# Side-chain swaps in a nanobody against a Nocardioides VOC family protein

An arginine on a loop of the target, a VOC family protein from Nocardioides, met both CDR1 and CDR2 of the starting nanobody. Beyond it, CDR3 lay across strands bearing hydrophobic and charged side chains.

Target sequence: MNCKHPNVTTTAPSPTDVDHIGVIVRSIDVAKKFLGETLGLPLLKETDFPERGTKAAFFQLGGSEIEVIECLHEEARRVRLGDNEARIEHIAVQVPQLNAMLEHLGAVGAQMDAEPIVYDGDLMSFSLPATTMGVRFQFMQKGAGRGAHGS

Starting nanobody, numbered sequentially rather than by an antibody scheme: DVQLVESGGGLVQPGGSLRLSCAASGFTSSIAAMGWFRQAPGKEREFIGAIDLVDGKTYYAVSEKGRFTISRDNSKNTLYLQMNSLRPEDTAVYYCAAALELPHPTPSPEYFQYWGQGTLVTVSS

Here is the predicted structure of the unmutated complex.
């Protein structure tokens, strides 16, 4: 899979787009002011889920989104954010063929934290950050989960 | 405090169906997701699927596609796992689990803080 001339697989599994970037923030209001007012990004939606202990806001950036999440429980905030004002939690990328991407990642020593899942019609897998430069990647194949029924 | 109690396990023949229940008590608005895992003897714990309690969306391991369905009954604080077309390899202890936060869907057990005691499902003729 590494030789381009006889094995042209490196470009076929490659990410095609950033789907979204998830960011944990200390204050969603500060983040909304910066992203929405200072940078001028369109606010797509907000969520306030007391049952989840979070607030979130989604901003459009081209064909991608920036998701900012505020942890409302002090214990969770301390673990997830520490003393930082913000931290990238994951980078979600779209791939044409998840199974090909996972095979390639495995061949170069990257590891996933579990078997792939289907969520909202999409097929996805999440990396172990220690094997992907300290950043959690979410690899997504859009729409692939709709045909994954075991009939 | 949160308690999760599974029930509905038992002996079933191949091709049969079984519905597991998970009674949750003591949970608060901080519970973000509930899910099902299983563990066969000598194997690692395996994710089956979960429901995001905030938006109601479900997600499943690819290996369980179409055979298993997760649902809940809000009036009874109960999570269900409907299992169809059961096979001998589905024999395992089935666990209900709950997560305090779920910033993104993930099948990793480390994101689930609460676990039930498990209920045994045996698929055998």
């Amino acid at each position: 899979m590494n030789c381009k001339h006889p094995n042209v697989t490196t470009t076929a599994p490659s990410p095609t787009d950033v789907d979204h970037i998830g960011v944990i923030v200390r204050s969603i209001d500060v983040a909304k002011k910066f992203l929405g007012e200072t940078l001028g990004l369109p606010l797509l939606k907000e969520t306030d889920f007391p049952e989840r202990g979070t607030k979130a806001a989604f901003f459009q950036l081209g064909g991608s989104e920036i998701e900012v999440i505020e942890c409302l429980h002090e214990e969770a905030r301390r673990v997830r954010l520490g003393d930082n004002e913000a931290r990238i939690e994951h980078i979600a990328v779209q791939v044409p063929q998840l199974n090909a991407m996972l095979e390639h990642l495995g061949a170069v020593g990257a590891q996933m934290d579990a078997e792939p899942i289907v969520y909202d019609g999409d097929l996805m897998s999440f990396s172990l950050p220690a094997t992907t430069m300290g950043v959690r990647f979410q690899f997504m194949q859009k729409g692939a989960g709709r045909g994954a029924h075991g009939s | 405090d949160v308690q999760l109690v599974e029930s509905g396990g038992g002996l079933v023949q191949p091709g049969g169906s079984l519905r597991l229940s998970c009674a949750a008590s003591g949970f608060t608005s901080s519970i973000a997701a509930m899910g099902w895992f299983r563990q066969a003897p000598g194997k690692e714990r395996e994710f089956i699927g979960a429901i995001d309690l905030v938006d109601g969306k479900t997600y499943y391991a690819v290996s369980e596609k179409g055979r298993f369905t997760i649902s809940r009954d809000n009036s009874k604080n109960t999570l269900y796992l409907q299992m169809n077309s059961l096979r001998p390899e589905d024999t395992a202890v089935y666990y209900c689990a709950a997560a305090l936060e779920l910033p993104h869907p993930t099948p990793s057990p480390e994101y689930f803080q609460y676990w039930g005691q498990g209920t045994l499902v045996t698929v055998s003729s």

All structures and binding effects were computed, not measured. Each round applied one or two swaps to the template, the best binder so far.

## Round 1: V54→L

V54→L enlarged a CDR2 valine that rested against target R52. Compared with the template, the variant showed a predicted loss of affinity. It could not be placed reliably, perhaps because leucine crowded the target loop.

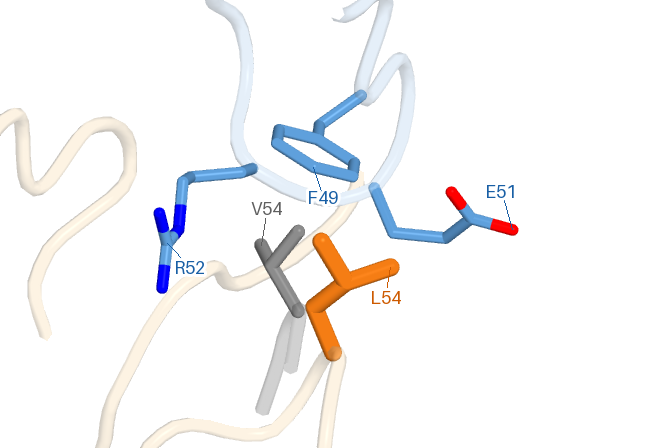
V54→L, with the old side chain gray, the new one orange, and target F49, E51 and R52 blue. These views use one predicted model apiece and draw its polar contacts as dashes; some don't hold up in repeat predictions, and the text doesn't count them.

## Round 2: D55→V + P103→W

Binder D55 grazed target Y119, while P103 in CDR3 lay against target I69 and R80. Following D55→V + P103→W, the modelled complex was about equally stable, and the template was kept. Valine brushed target R52 and tryptophan added target I24, T54 and E89, but the wider contact brought no net benefit.

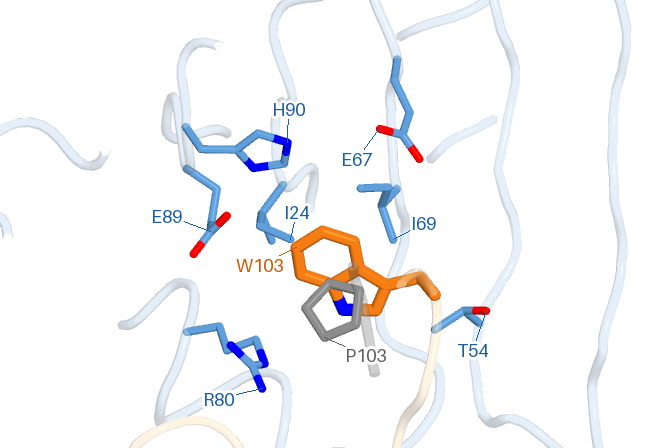
P103→W among target I24, T54, I69, R80 and E89.

## Round 3: I31→W + P105→T

Binder I31 skimmed target E51, and binder P105 leaned on target Y119. I31→W + P105→T was predicted to reduce affinity. No dependable pose emerged; either added bulk in CDR1 or loss of the rigid proline could have been responsible.

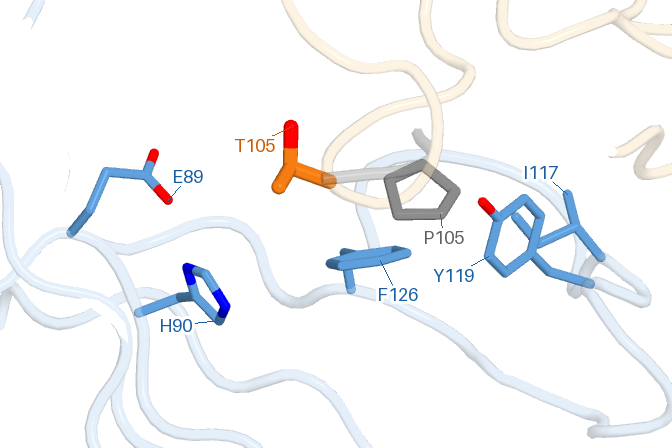
P105→T laid onto the earlier pose, near target I117, Y119 and F126.

## Round 4: D55→N

D55→N neutralised the aspartate at the edge of target Y119. The binder was a comparable predicted hit to the template and was not retained. Asparagine only brushed target R52 and Y119, suggesting that the charge mattered little.

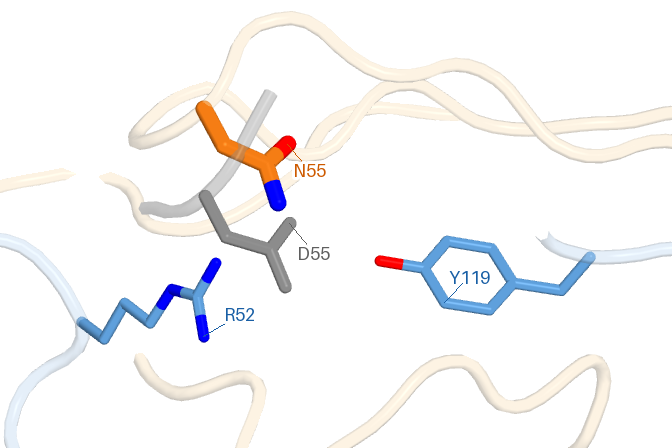
D55→N beside target R52 and Y119.

## Round 5: A32→R

A32→R replaced a CDR1 alanine lying against target R52. The model indicated a weakened interface. The binder's placement became uncertain, plausibly because a long cationic side chain crowded and repelled the target arginine.

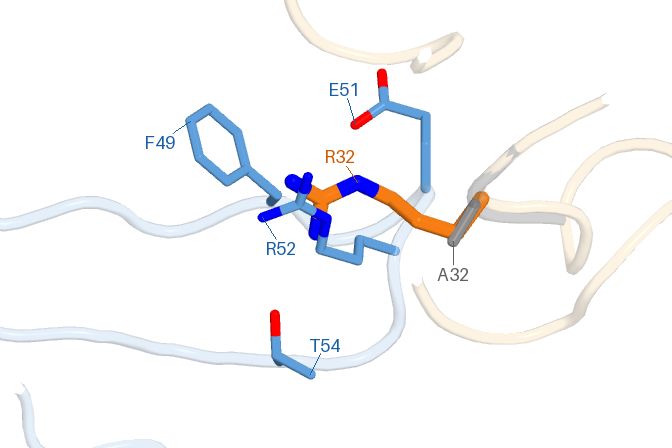
A32→R laid onto the earlier pose, near target E51, R52 and T54.

## Round 6: D52→E + P103→Y

Binder D52 formed a salt bridge with target R52, and binder P103 contacted target I69 and R80. The predicted affinity of D52→E + P103→Y came out ahead, making it the template.

Glutamate kept the bridge and also reached target Y119 with a hydrogen bond. Tyrosine retained proline's partners and added target I24, T54 and C71. Longer reach may have helped at either position, but neither swap was tested alone.

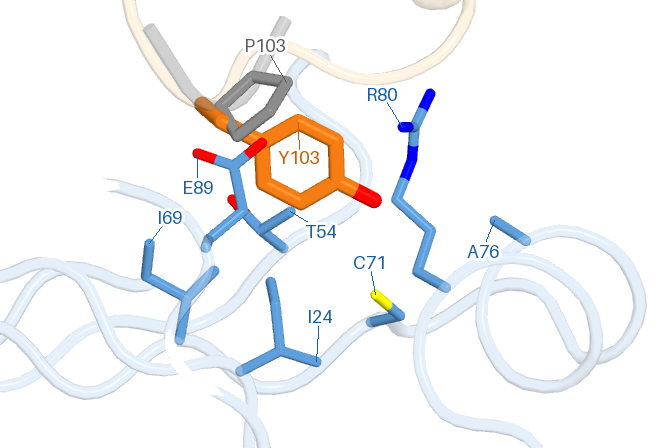
P103→Y among target I24, T54, I69, C71 and R80.

## Round 7: L102→Y + P107→Y

Binder L102 shared a backbone hydrogen bond with target R52, while binder P107 nestled among target A114, I117 and F126. The binder carrying L102→Y + P107→Y showed a large predicted loss of affinity. It had no credible pose, possibly because one or both rings would not fit.

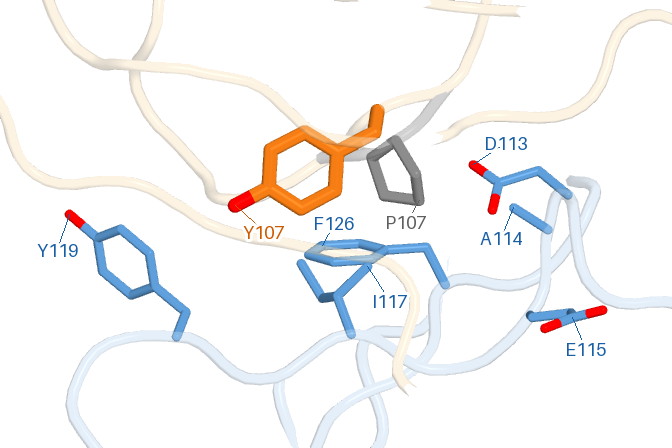
P107→Y laid onto the earlier pose, near target A114, I117 and F126.

## Round 8: V54→G

Binder V54 now rested on target E51. Following V54→G, the modelled complex was less stable. Glycine scarcely reached that glutamate. Since leucine had also lost ground, valine's intermediate size appeared to suit the position.

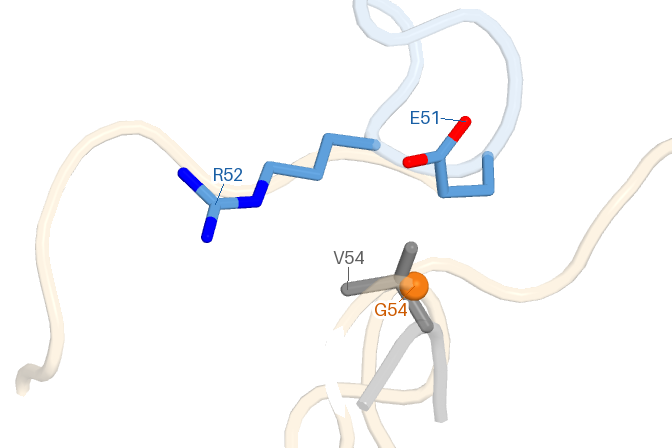
V54→G beside target E51 and R52.

## Round 9: E101→Y

E101 in CDR3 lay along target G53, T54, H73 and A76. E101→Y was predicted to reduce affinity. Tyrosine met target C71 and A76 but gave up the other contacts, suggesting that a rigid ring followed these loops less well.

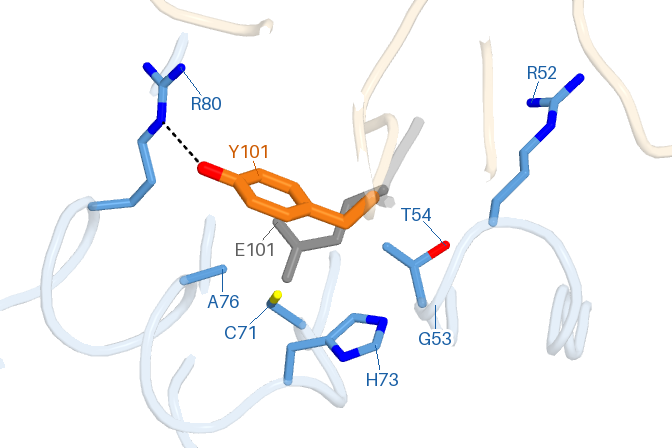
E101→Y near target G53, T54, C71, H73 and A76.

## Round 10: L102→Q

L102→Q altered the leucine that lay on target R52 and bonded to its backbone. The binder was a stronger predicted hit and became the template. Glutamine preserved both interactions, while binder E101 gained a salt bridge to target R80 and binder Y103 reached target E89. A polar side chain may have suited the arginine's surroundings and let CDR3 settle differently.

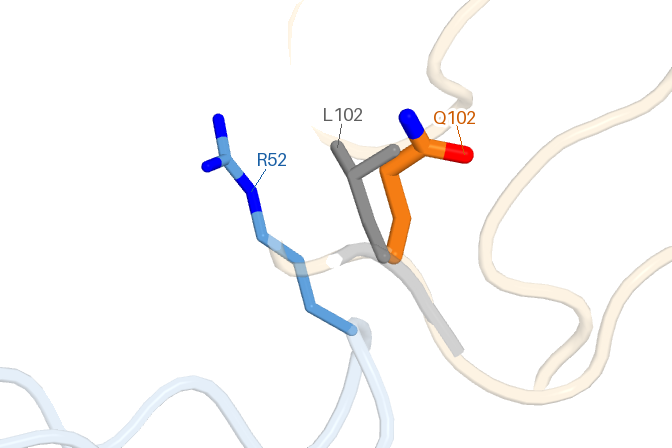
L102→Q beside target R52.

## Round 11: Q113→D

Q113→D changed a CDR3 glutamine that only skirted target A76. In the model the interface remained about as strong, and the template stood. Aspartate found no consistent partner, as expected of a peripheral position. Binder E101 lost its bridge to target R80 without evident cost.

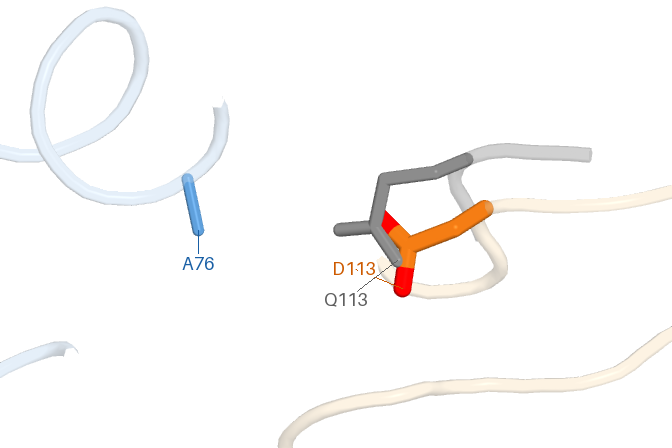
Q113→D near target A76.

## Round 12: H104→T + E110→W

Binder H104 hydrogen-bonded to target E89 and contacted target H90 and F126. Binder E110 paired with target R136 but sat near the like-charged target E89. The predicted affinity of H104→T + E110→W came out even, and neither swap was kept. Threonine merely grazed target H90, while tryptophan lay on target R80. New packing and reduced repulsion may have offset the lost bonds.

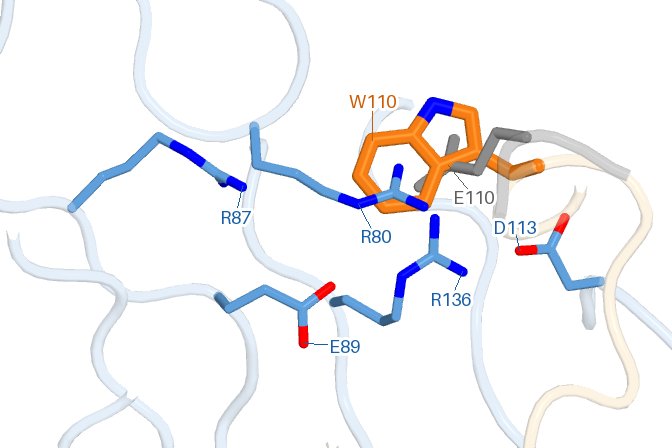
E110→W near target R80, E89 and R136.

## Round 13: E101→N

Binder E101 contacted target A76 and bridged to target R80. Compared with the template, the binder carrying E101→N showed a large predicted loss of affinity. No reliable pose remained. Asparagine removed both charge and length, and round 11 suggested that losing the bridge was not the whole explanation.

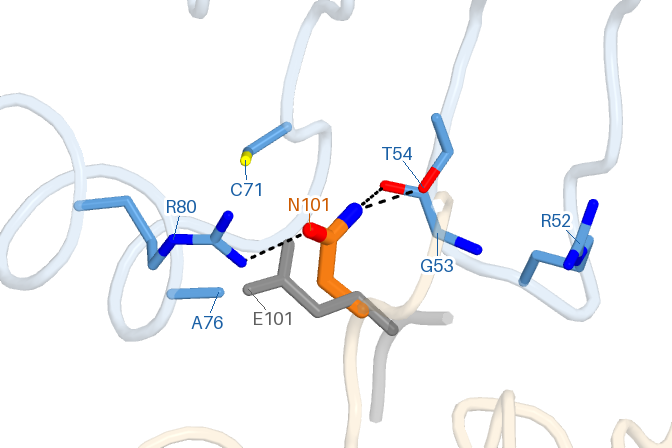
E101→N near target T54, A76 and R80.

## Round 14: P105→D + Y111→N

Binder P105 sat against target I117 and Y119, while binder Y111 contacted target R80 and hydrogen-bonded to target E89 and R136. Following P105→D + Y111→N, the modelled complex was far less stable. Its arrangement was unresolved; placing a charge on a hydrophobic patch and removing the tyrosine were both plausible causes.

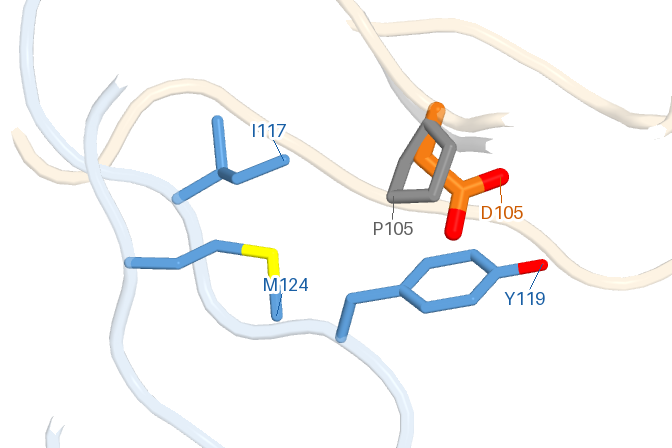
P105→D laid onto the earlier pose, near target I117, Y119 and M124.

## Round 15: P105→F + Y111→E

P105→F + Y111→E replaced the same proline on target I117 and Y119 and the same tyrosine bonded to target E89 and R136. It was predicted to reduce affinity sharply. The pose was again uncertain, so keeping position 105 hydrophobic was not enough; the new glutamate may also have repelled target E89.

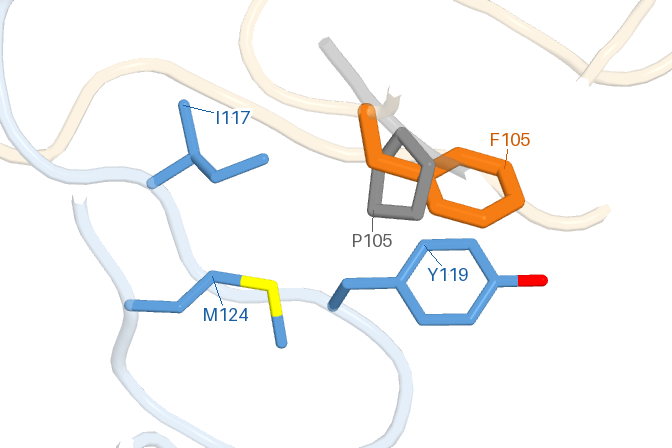
P105→F near target I117, Y119 and M124.

## Round 16: D55→W

Binder D55 by now formed a salt bridge with target R52. The binder with D55→W was a far stronger predicted hit and became the template.

The pose shifted, with tryptophan lying against target K45, E46, T47, A56, A57 and F58 and hydrogen-bonding to target E67. Binder T58 gained a backbone hydrogen bond with target D120, while binder A32 left target R52. The indole, offering a broad face and a hydrogen-bond donor, probably anchored CDR2 on a patch that aspartate, asparagine and valine had not reached.

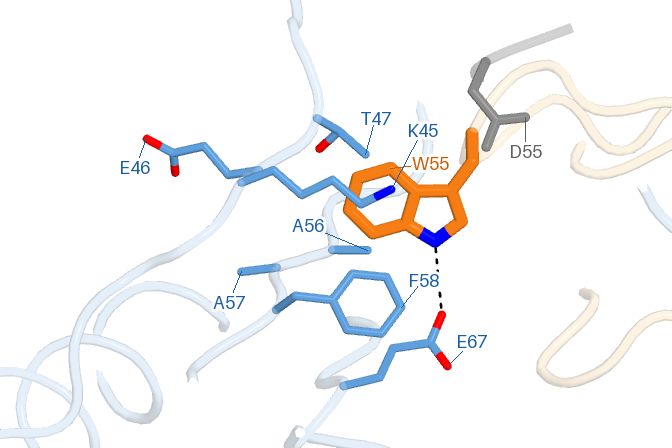
D55→W, with the old binder laid onto the new pose, among target K45, T47, F58 and E67.

## Round 17: E101→D

In the shifted pose, binder E101 only grazed target H73 and A76. The model indicated that E101→D weakened the interface. Aspartate contacted target A76 and bridged to target R80, so its own contacts did not explain the decline. Losses elsewhere, including the backbone bond to target D120, may have outweighed them.

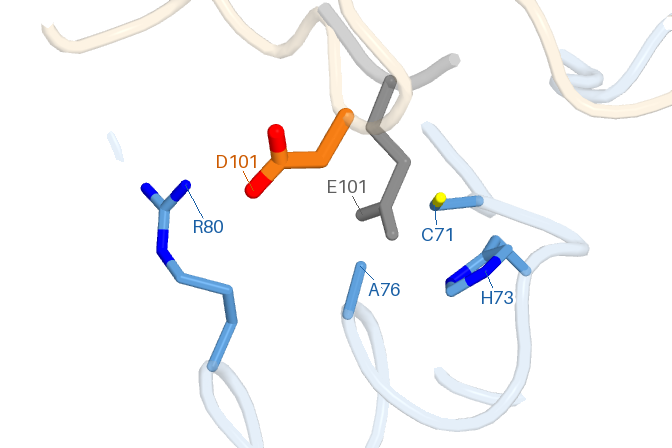
E101→D near target H73, A76 and R80.

## Round 18: P105→F

Binder P105 fitted against target I117, Y119 and F126. The predicted affinity of the P105→F variant came out behind the template's. Phenylalanine kept only target Y119, suggesting that compact proline suited the patch, or shaped the loop, better than a larger hydrophobic group.

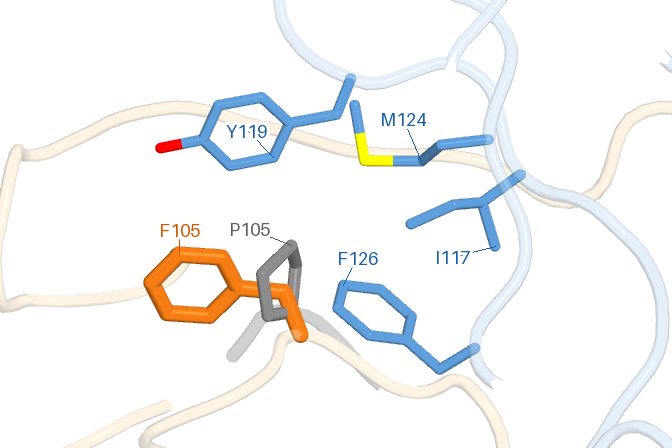
P105→F near target I117, Y119, M124 and F126.

## D52→E + D55→W + L102→Q + P103→Y

The best design carried these four swaps and was predicted to bind far better than the starting nanobody.

Final sequence: DVQLVESGGGLVQPGGSLRLSCAASGFTSSIAAMGWFRQAPGKEREFIGAIELVWGKTYYAVSEKGRFTISRDNSKNTLYLQMNSLRPEDTAVYYCAAALEQYHPTPSPEYFQYWGQGTLVTVSS

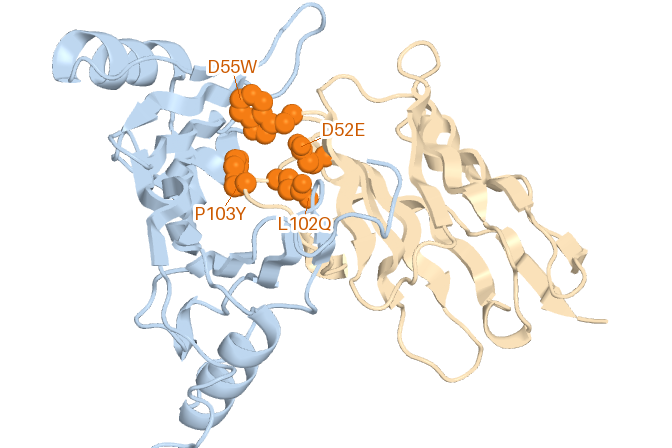
The final complex, with the target pale blue, the binder pale orange and the changed side chains as orange spheres.

The predictions favored tryptophan at binder position 55, reaching target F58 and E67, and polar glutamine at binder position 102. They also favored, as a pair, binder E52 bonded to target Y119 and binder Y103 spread over target I24, I69 and R80. Binder Y59, P105 and P107 covered the hydrophobic surface around target I117, while binder T58, Y60 and V62 made backbone hydrogen bonds with target D120, V118 and P116.

On the binder, the predictions favored retaining a medium-sized valine at 54, glutamate at 101 and proline at 105. They disfavored arginine at 32 and, with less certain attribution, the paired swaps that enlarged I31, placed tyrosines at 102 and 107, or removed Y111. Added bulk was favored only where it reached additional target surface, and even there it did not guarantee a gain.